# Engineering a nanobody against a DUF4142 domain-containing protein

The target is a DUF4142 domain-containing protein from Pseudomonadota.

Target sequence: MQRHLLIAASALALAACGQQTTTETAESQLEQPAAMQQAAMSASEFIQTVAASDAFEIQSSELATQRGSRQDVKDFAAQMVTGHRQTTQELTQLTSANNLPAPTPQLNATQQTSLDNLRNQTGQAFDDAYLDAQVAAHENAVRTFEQYAASGEAGPLRDWAQRTLPNLRQHLQHAQGLENAT

Starting nanobody, numbered sequentially along the chain: QVQLQESGGGLVMTGGSLRLSCAVSGRIRSIKSMAWFRQAPGKEREFVSGMNLIDDSTYSADSVKDRFTISRDKTKNTVYLQMNSLKPEDTAVYYCAAIRMYADLKELTAGDLNYWGQGTQVTVSS

In silico complex, binder last:
Amino acid sequence: MQRHLLIAASALALAACGQQTTTETAESQLEQPAAMQQAAMSASEFIQTVAASDAFEIQSSELATQRGSRQDVKDFAAQMVTGHRQTTQELTQLTSANNLPAPTPQLNATQQTSLDNLRNQTGQAFDDAYLDAQVAAHENAVRTFEQYAASGEAGPLRDWAQRTLPNLRQHLQHAQGLENAT
Amino acid sequence: QVQLQESGGGLVMTGGSLRLSCAVSGRIRSIKSMAWFRQAPGKEREFVSGMNLIDDSTYSADSVKDRFTISRDKTKNTVYLQMNSLKPEDTAVYYCAAIRMYADLKELTAGDLNYWGQGTQVTVSS
């Protein structure tokens, strides 16, 4: 979806949806700044971004399996631990088999701050903060995988990104559904 | 889920002031941190100023910390960037951005942010 190239900033009415707002046609294509849509991500950048994302998902979800108050949140968290451990294992095997840099599961500063914040929450406040973090993390993951699947160097890593993307979209939709269930 | 809309950009003389506004709508209670970024022609986006909404703590880039102030109006769901003593090097498209996680503002990068506005042009002339 990459027409976002030269479109300058414009006030866009009601770009309120996954669809762009309909009030300004060419200028609706300017809703996302060109700076957010980098042309290509290196294999190394993708590997490390995914490794950090998985580490955050696993650690925050392990916490949620213990600290979650809603059973559906705890069930989702268990699925995230299992699914992202599998993603990390697949990435580790793929990078080793293709002489690519090994993934290093290091949280970035914001991921660490978010995890520390979750540790200070209980009850419904924990569930709300956890689901906010889950939606944010999965939105970032979907965007990262979309970028690499579209523009990454051809090969097994890009193919893997393409195959994994539907699962990440499903995780995102699930987290969003849990937010809306009150 | 979250929509951001900037306003208040324009043409201003060196030494002048502008106040940018970022109106937040949608799932407002989920937003934990907000920031202003800017992109000058031929340059990458750079962090300008940010705020954690739980405690209103702020952090601004060294190049602007004595001239720009981030603030918010909780009742209007609006975040502001007050820009004083503007210089030609402040000319850029300014973007409002948000994340649903509490950020380490000193280490915040564009890749951390989930939601972005469309940007507003600020041009500082002699």

All structures and changes in binding described here come from computation, not experiment.

## CDR3 along the target's helices

Trial 1 makes Y115P in the starting design, the first parent. The binder's Tyr115 lies against the target's Glu139 and hydrogen-bonds to it. With proline in place, the target is predicted to be engaged far worse than by the parent. No reliable complex emerges. Proline lacks the ring and hydroxyl and restricts the backbone, any of which could matter.

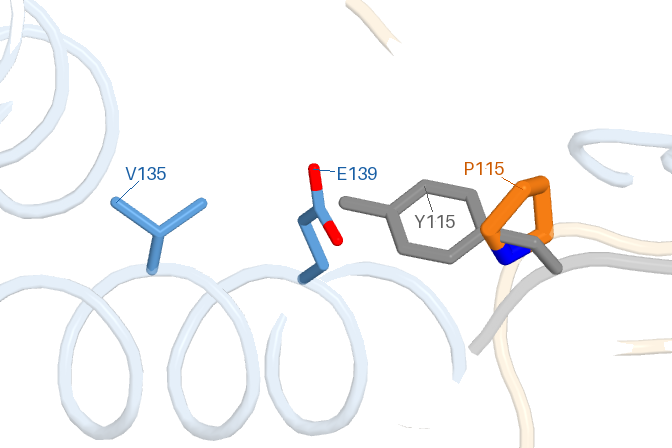
Y115P beside target Val135 and Glu139, with the old side chain gray, the new one orange and target residues blue. Each close-up shows one of several predicted models, with close polar atoms joined by dashes; the text goes by what most predictions agree on, which may be fewer bonds.

Trial 2 combines D104F and G111N. Asp104 rests on target Ala109, while Gly111 grazes target Asn140 and Arg143. Predicted binding goes up, and this variant becomes the parent. Phe104 keeps the Ala109 contact and adds a backbone hydrogen bond to target Thr110, Asn111 makes one to Arg143, and binder Tyr102 reaches target Thr113. A phenyl ring plausibly suits alanine's methyl group better than a carboxylate does, although this trial cannot separate the two mutations.

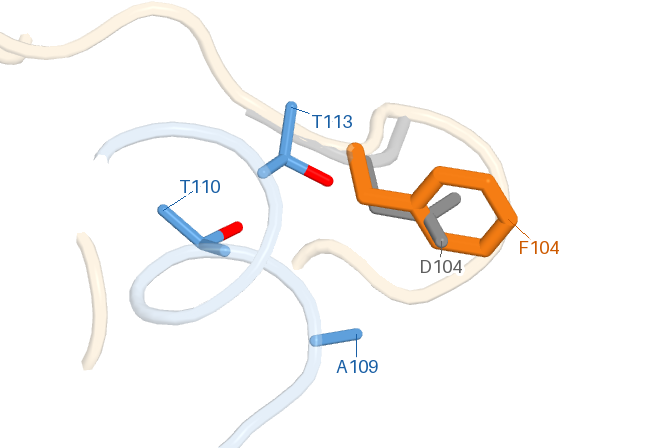
D104F with target Ala109, Thr110 and Thr113.

Trial 3 pairs A103I with F104W. Ala103 lightly touches target Thr110 and Thr113, next to Phe104 on Ala109. Were the binder to take on both, the expected result would be a large loss of binding. The variant cannot be placed with confidence. Two enlarged neighbors may crowd this patch, but neither can be blamed alone.

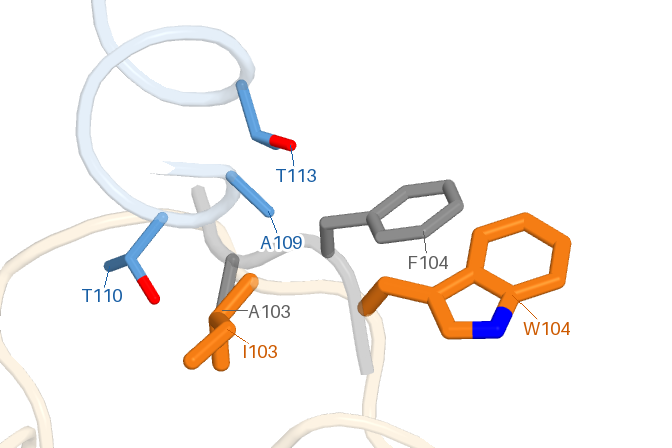
A103I and F104W with target Ala109, Thr110 and Thr113.

Trial 4 introduces E107L, replacing a glutamate that also leans on target Ala109. The modelled binder underperforms the parent by a wide margin. There is no trustworthy arrangement from which to read a cause, but adding a nonpolar group near Ala109 is evidently no general recipe.

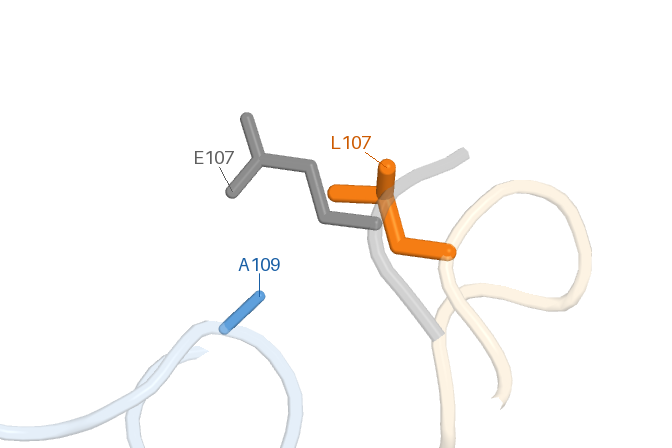
E107L beside target Ala109.

## The closing stretch of CDR3

Trial 5 tests N114A. Asn114 sits against target Ala136 and hydrogen-bonds to its backbone and to target Asn140. In silico, the mutation should lower affinity. The binder shifts, leaving Ala114 just brushing target Glu139 and Arg143. Binder Asp112 loses a hydrogen bond to target Asn108, while framework Arg45 meets target Met36. The likely cost is the amide, whose hydrogen bonds a methyl group cannot supply.

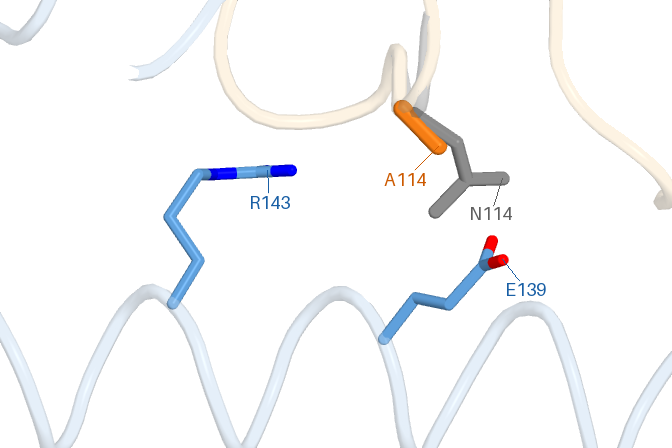
N114A with target Glu139 and Arg143, the old binder superimposed on the new pose.

Trial 6 makes L113D at a leucine in only marginal contact with target Asn140 and Arg143. The variant's computed affinity declines steeply relative to the parent. No dependable binding mode is found, despite the nearby positive charge of Arg143. Leucine's slight contacts do not explain this, so it may instead support the loop's shape.

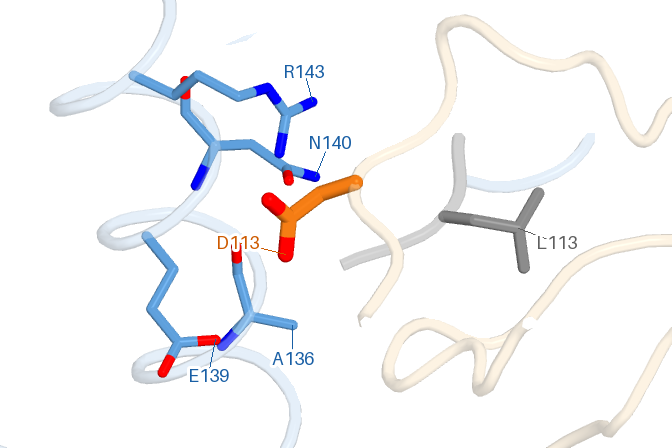
L113D laid onto the earlier design's pose, with target Ala136, Glu139, Asn140 and Arg143.

Trial 7 introduces D112Y, replacing the aspartate that hydrogen-bonds to target Asn108. With tyrosine in place, the target is predicted to be engaged about as well as by the parent, which is retained. Tyr112 preserves the bond and lies against Asn108 and target Thr110, but the binder moves and its Glu107 leaves target Ala109. The gains and losses may cancel.

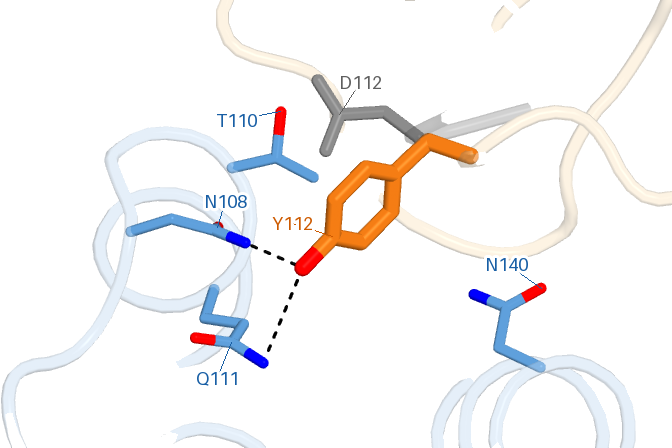
D112Y with target Asn108, Thr110, Gln111 and Asn140.

## The two flanks of CDR3

Trial 8 tests Y102M, where the tyrosine contacts target Thr113 and Asn117. Modelled binding rises, and Met102 is carried forward in the new parent. Methionine touches the same residues, but the pose adjusts. Binder Asn114 gains hydrogen bonds to target Glu139 and Arg143 while giving up its packing against Ala136, and binder Glu107 and Asp112 loosen from target Ala109 and Asn108. A flexible nonpolar chain may fit threonine's methyl group while letting the loop settle more favorably.

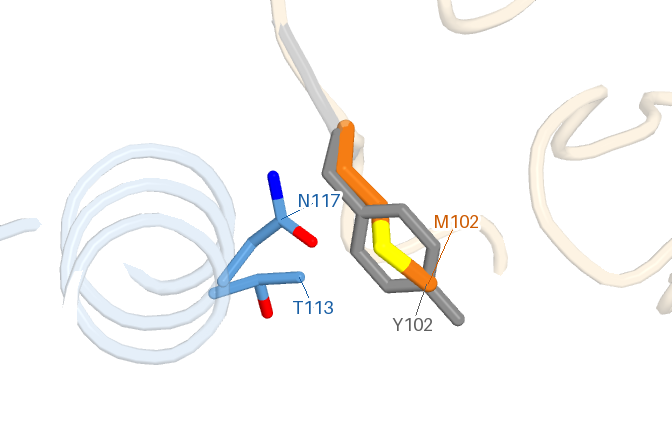
Y102M with target Thr113 and Asn117, the old binder superimposed on the new pose.

Trial 9 makes L113I. In this parent, Leu113 only grazes target Arg143. Adopting isoleucine would bring a large predicted loss of binding. Ile113 remains peripheral, yet the binder shifts. Some packing is gained, but its Asn114 loses the bonds to target Glu139 and Arg143, and its Arg27 loses one to target Asn180. Since both aspartate and isoleucine fare badly, leucine's particular shape probably matters beyond its hydrophobicity.

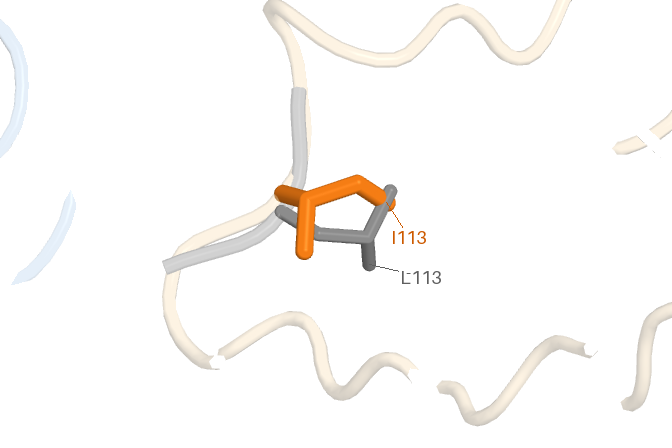
L113I, with no target residue near enough to be drawn.

Trial 10 combines I99T and F104Y. Ile99 skims target Ala136 and Asn140, and Phe104 contacts target Ala109 and Thr110. The double mutant roughly matches the parent in predicted binding and is not kept. Tyr104 reproduces phenylalanine's contacts, and Thr99 still skims Ala136. Elsewhere, binder Met101 reaches target Gln111, among other gains, while Asn114 releases target Arg143. Keeping an aromatic ring at 104 and a β-branched residue at 99 may explain the tolerance, though opposing effects could be hidden.

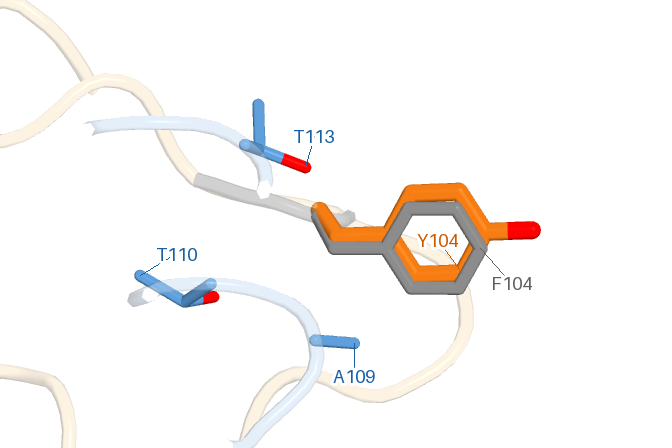
F104Y with target Ala109, Thr110 and Thr113.

## CDR1, the acidic patch and the adjoining CDR3 contacts

Trial 11 pairs R27K with S30D. Arg27 forms a salt bridge with target Glu179 and a hydrogen bond with Asn180, while Ser30 hydrogen-bonds to target Asp132. In silico, the pair should lower affinity sharply. Lys27 retains only the Asn180 bond, Asp30 sits near the carboxylates of Asp132 and Glu179, and CDR3 contacts rearrange. Charge repulsion and the missing salt bridge are both plausible causes.

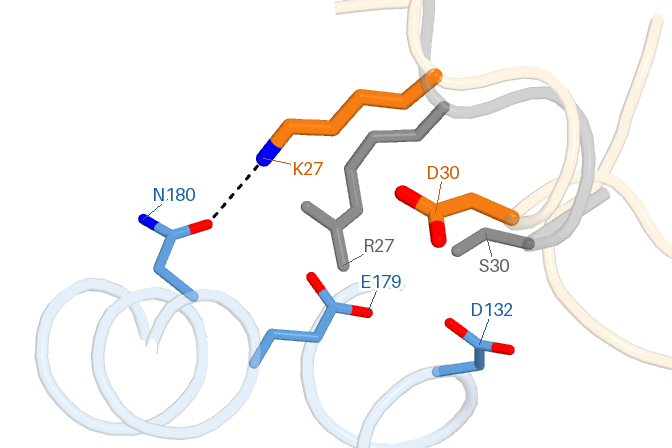
R27K and S30D with target Asp132, Glu179 and Asn180.

Trial 12 introduces I99A, shortening the side chain that brushes target Ala136 and Asn140. Computed affinity falls far below the parent's. Ala99 makes no lasting target contact, and the shifted binder loses hydrogen bonds from Arg27 to target Asn180 and from Asn114 to target Ala136 and Glu139. Position 99 may brace the loop, a job that branched threonine could perform better than alanine.

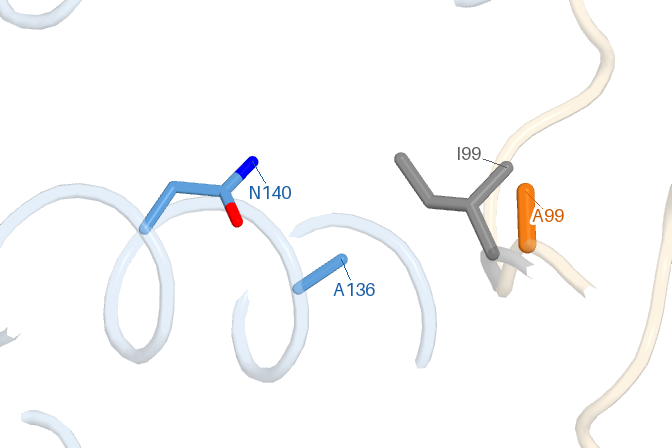
I99A with target Ala136 and Asn140.

Trial 13 makes F104D, restoring the starting residue where phenylalanine rests on target Ala109 and bonds through the backbone to Thr110. With aspartate back, the target is predicted to be engaged far worse than by the parent. Both contacts survive, although the pose changes and binder Asn114 loses its bond to target Arg143. This single mutation shows that Phe104 contributes in its own right, probably because a ring covers the small nonpolar patch without the cost of stripping water from a charge.

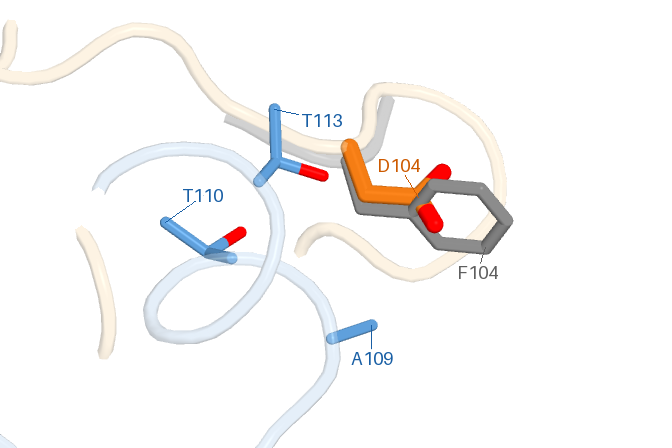
F104D with target Ala109, Thr110 and Thr113.

Trial 14 combines R27M and E107K. Arg27 holds target Glu179 and Asn180, whereas Glu107 now scarcely reaches target Ala109. Predicted binding goes down. In the altered pose, Met27 makes only glancing contact with Glu179, and Lys107 settles against Ala109. Losing arginine's polar interactions is a likely cause, but the charge reversal at 107 could also contribute.

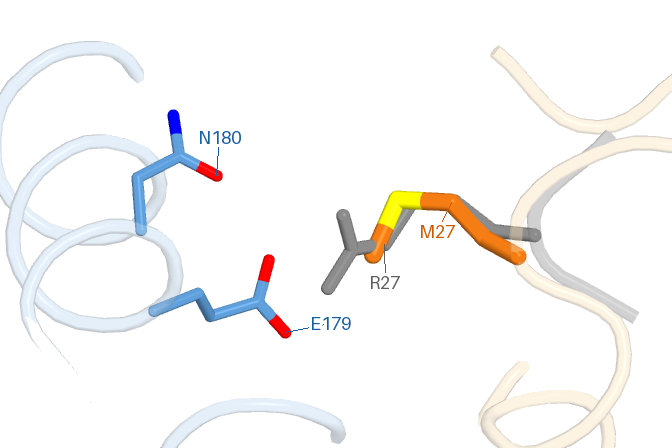
R27M with target Glu179 and Asn180.

Trial 15 tests S30Y at the serine that hydrogen-bonds to target Asp132. Were the binder to take on tyrosine, a large loss of binding would be expected. Tyr30 merely skirts Asp132 and target Glu179, and the hydrogen bond disappears. Although other contacts form, binder Arg27 and Met102 lose their packing against target Glu179 and Thr113. The ring probably carries its hydroxyl too far out to replace serine's.

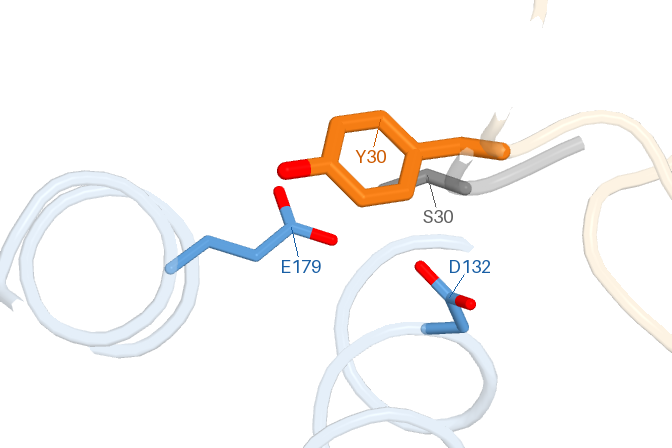
S30Y with target Asp132 and Glu179.

Trial 16 pairs R100H with Y115I. Arg100 lies against target Asp132 and Val135 and forms salt bridges with Asp132 and Glu179, while Tyr115 bonds to target Glu139. The modelled double mutant greatly underperforms the parent. Its placement on the target is uncertain. Histidine is shorter than arginine and mostly neutral, and isoleucine has no hydroxyl, so either mutation could deprive the acidic surface of a partner.

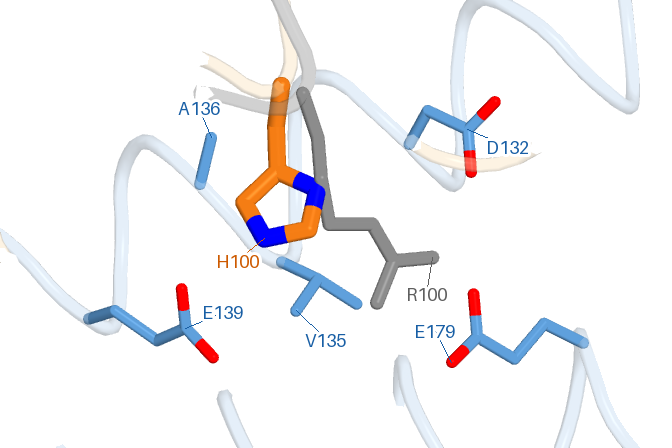
R100H laid onto the earlier design's pose, with target Asp132, Val135, Ala136, Glu139 and Glu179.

Trial 17 introduces M102N, where methionine spans target Thr113 and Asn117. In silico, the variant's affinity declines markedly relative to the parent. Asn102 keeps only the Asn117 contact, and amid other rearrangements binder Asn114 loses its bond to target Arg143. Asparagine seems too short and polar to cover Thr113, which both methionine and tyrosine can reach.

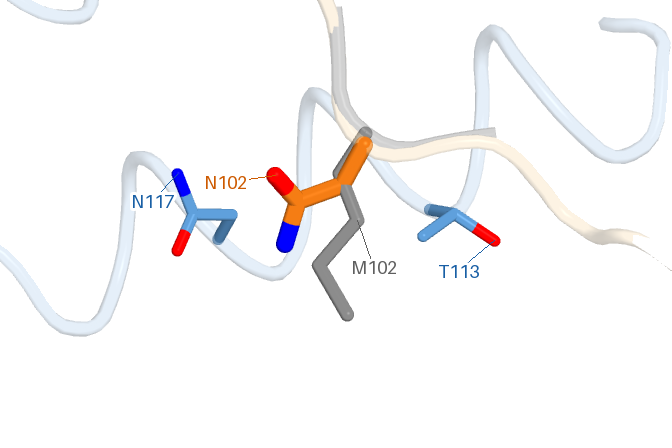
M102N with target Thr113 and Asn117.

## The whole interface

The best design is the variant from trial 8, which carries Y102M, D104F and G111N and is predicted to bind far better than the starting nanobody.

Final sequence: QVQLQESGGGLVMTGGSLRLSCAVSGRIRSIKSMAWFRQAPGKEREFVSGMNLIDDSTYSADSVKDRFTISRDKTKNTVYLQMNSLKPEDTAVYYCAAIRMMAFLKELTANDLNYWGQGTQVTVSS

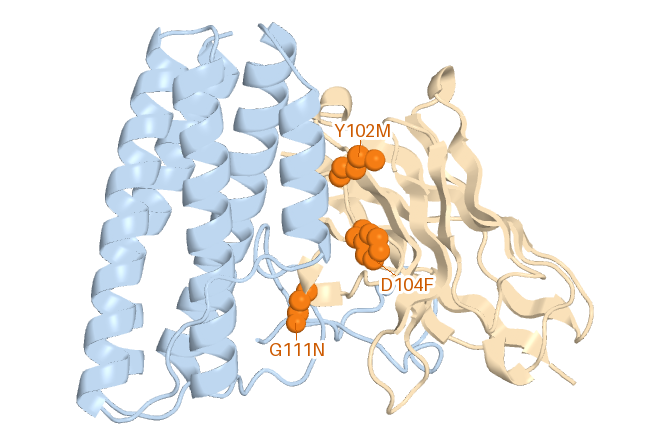
The final complex, with the target pale blue, the binder pale orange and side chains that differ from the start as orange spheres.

The predictions favor positive charges and hydrogen-bond donors opposite the target's Asp132 and Glu179: binder Arg27, Lys32 and Arg100, with a small serine at 30. Around target Glu139, Asn140 and Arg143, they favor the amide of binder Asn114 and the phenol of Tyr115. Binder Asn111 adds a backbone hydrogen bond, though its separate value is untested.

On the less charged surface, they favor a flexible nonpolar residue at binder position 102 against target Thr113, and phenylalanine, or perhaps tyrosine, at 104 against target Ala109. Binder Met101 contacts target Phe56, Ser114, Ala133 and Ala136, although its role, like that of Lys32, is inferred from structure alone.

The predictions disfavor acidic or bulky residues at binder position 30, a short polar residue at 102, aspartate at 104, simultaneous enlargement of 103 and 104, leucine at 107 and proline at 115. They also favor keeping Leu113 and a branched side chain at 99: both hardly touch the target, yet appear to position the residues that do.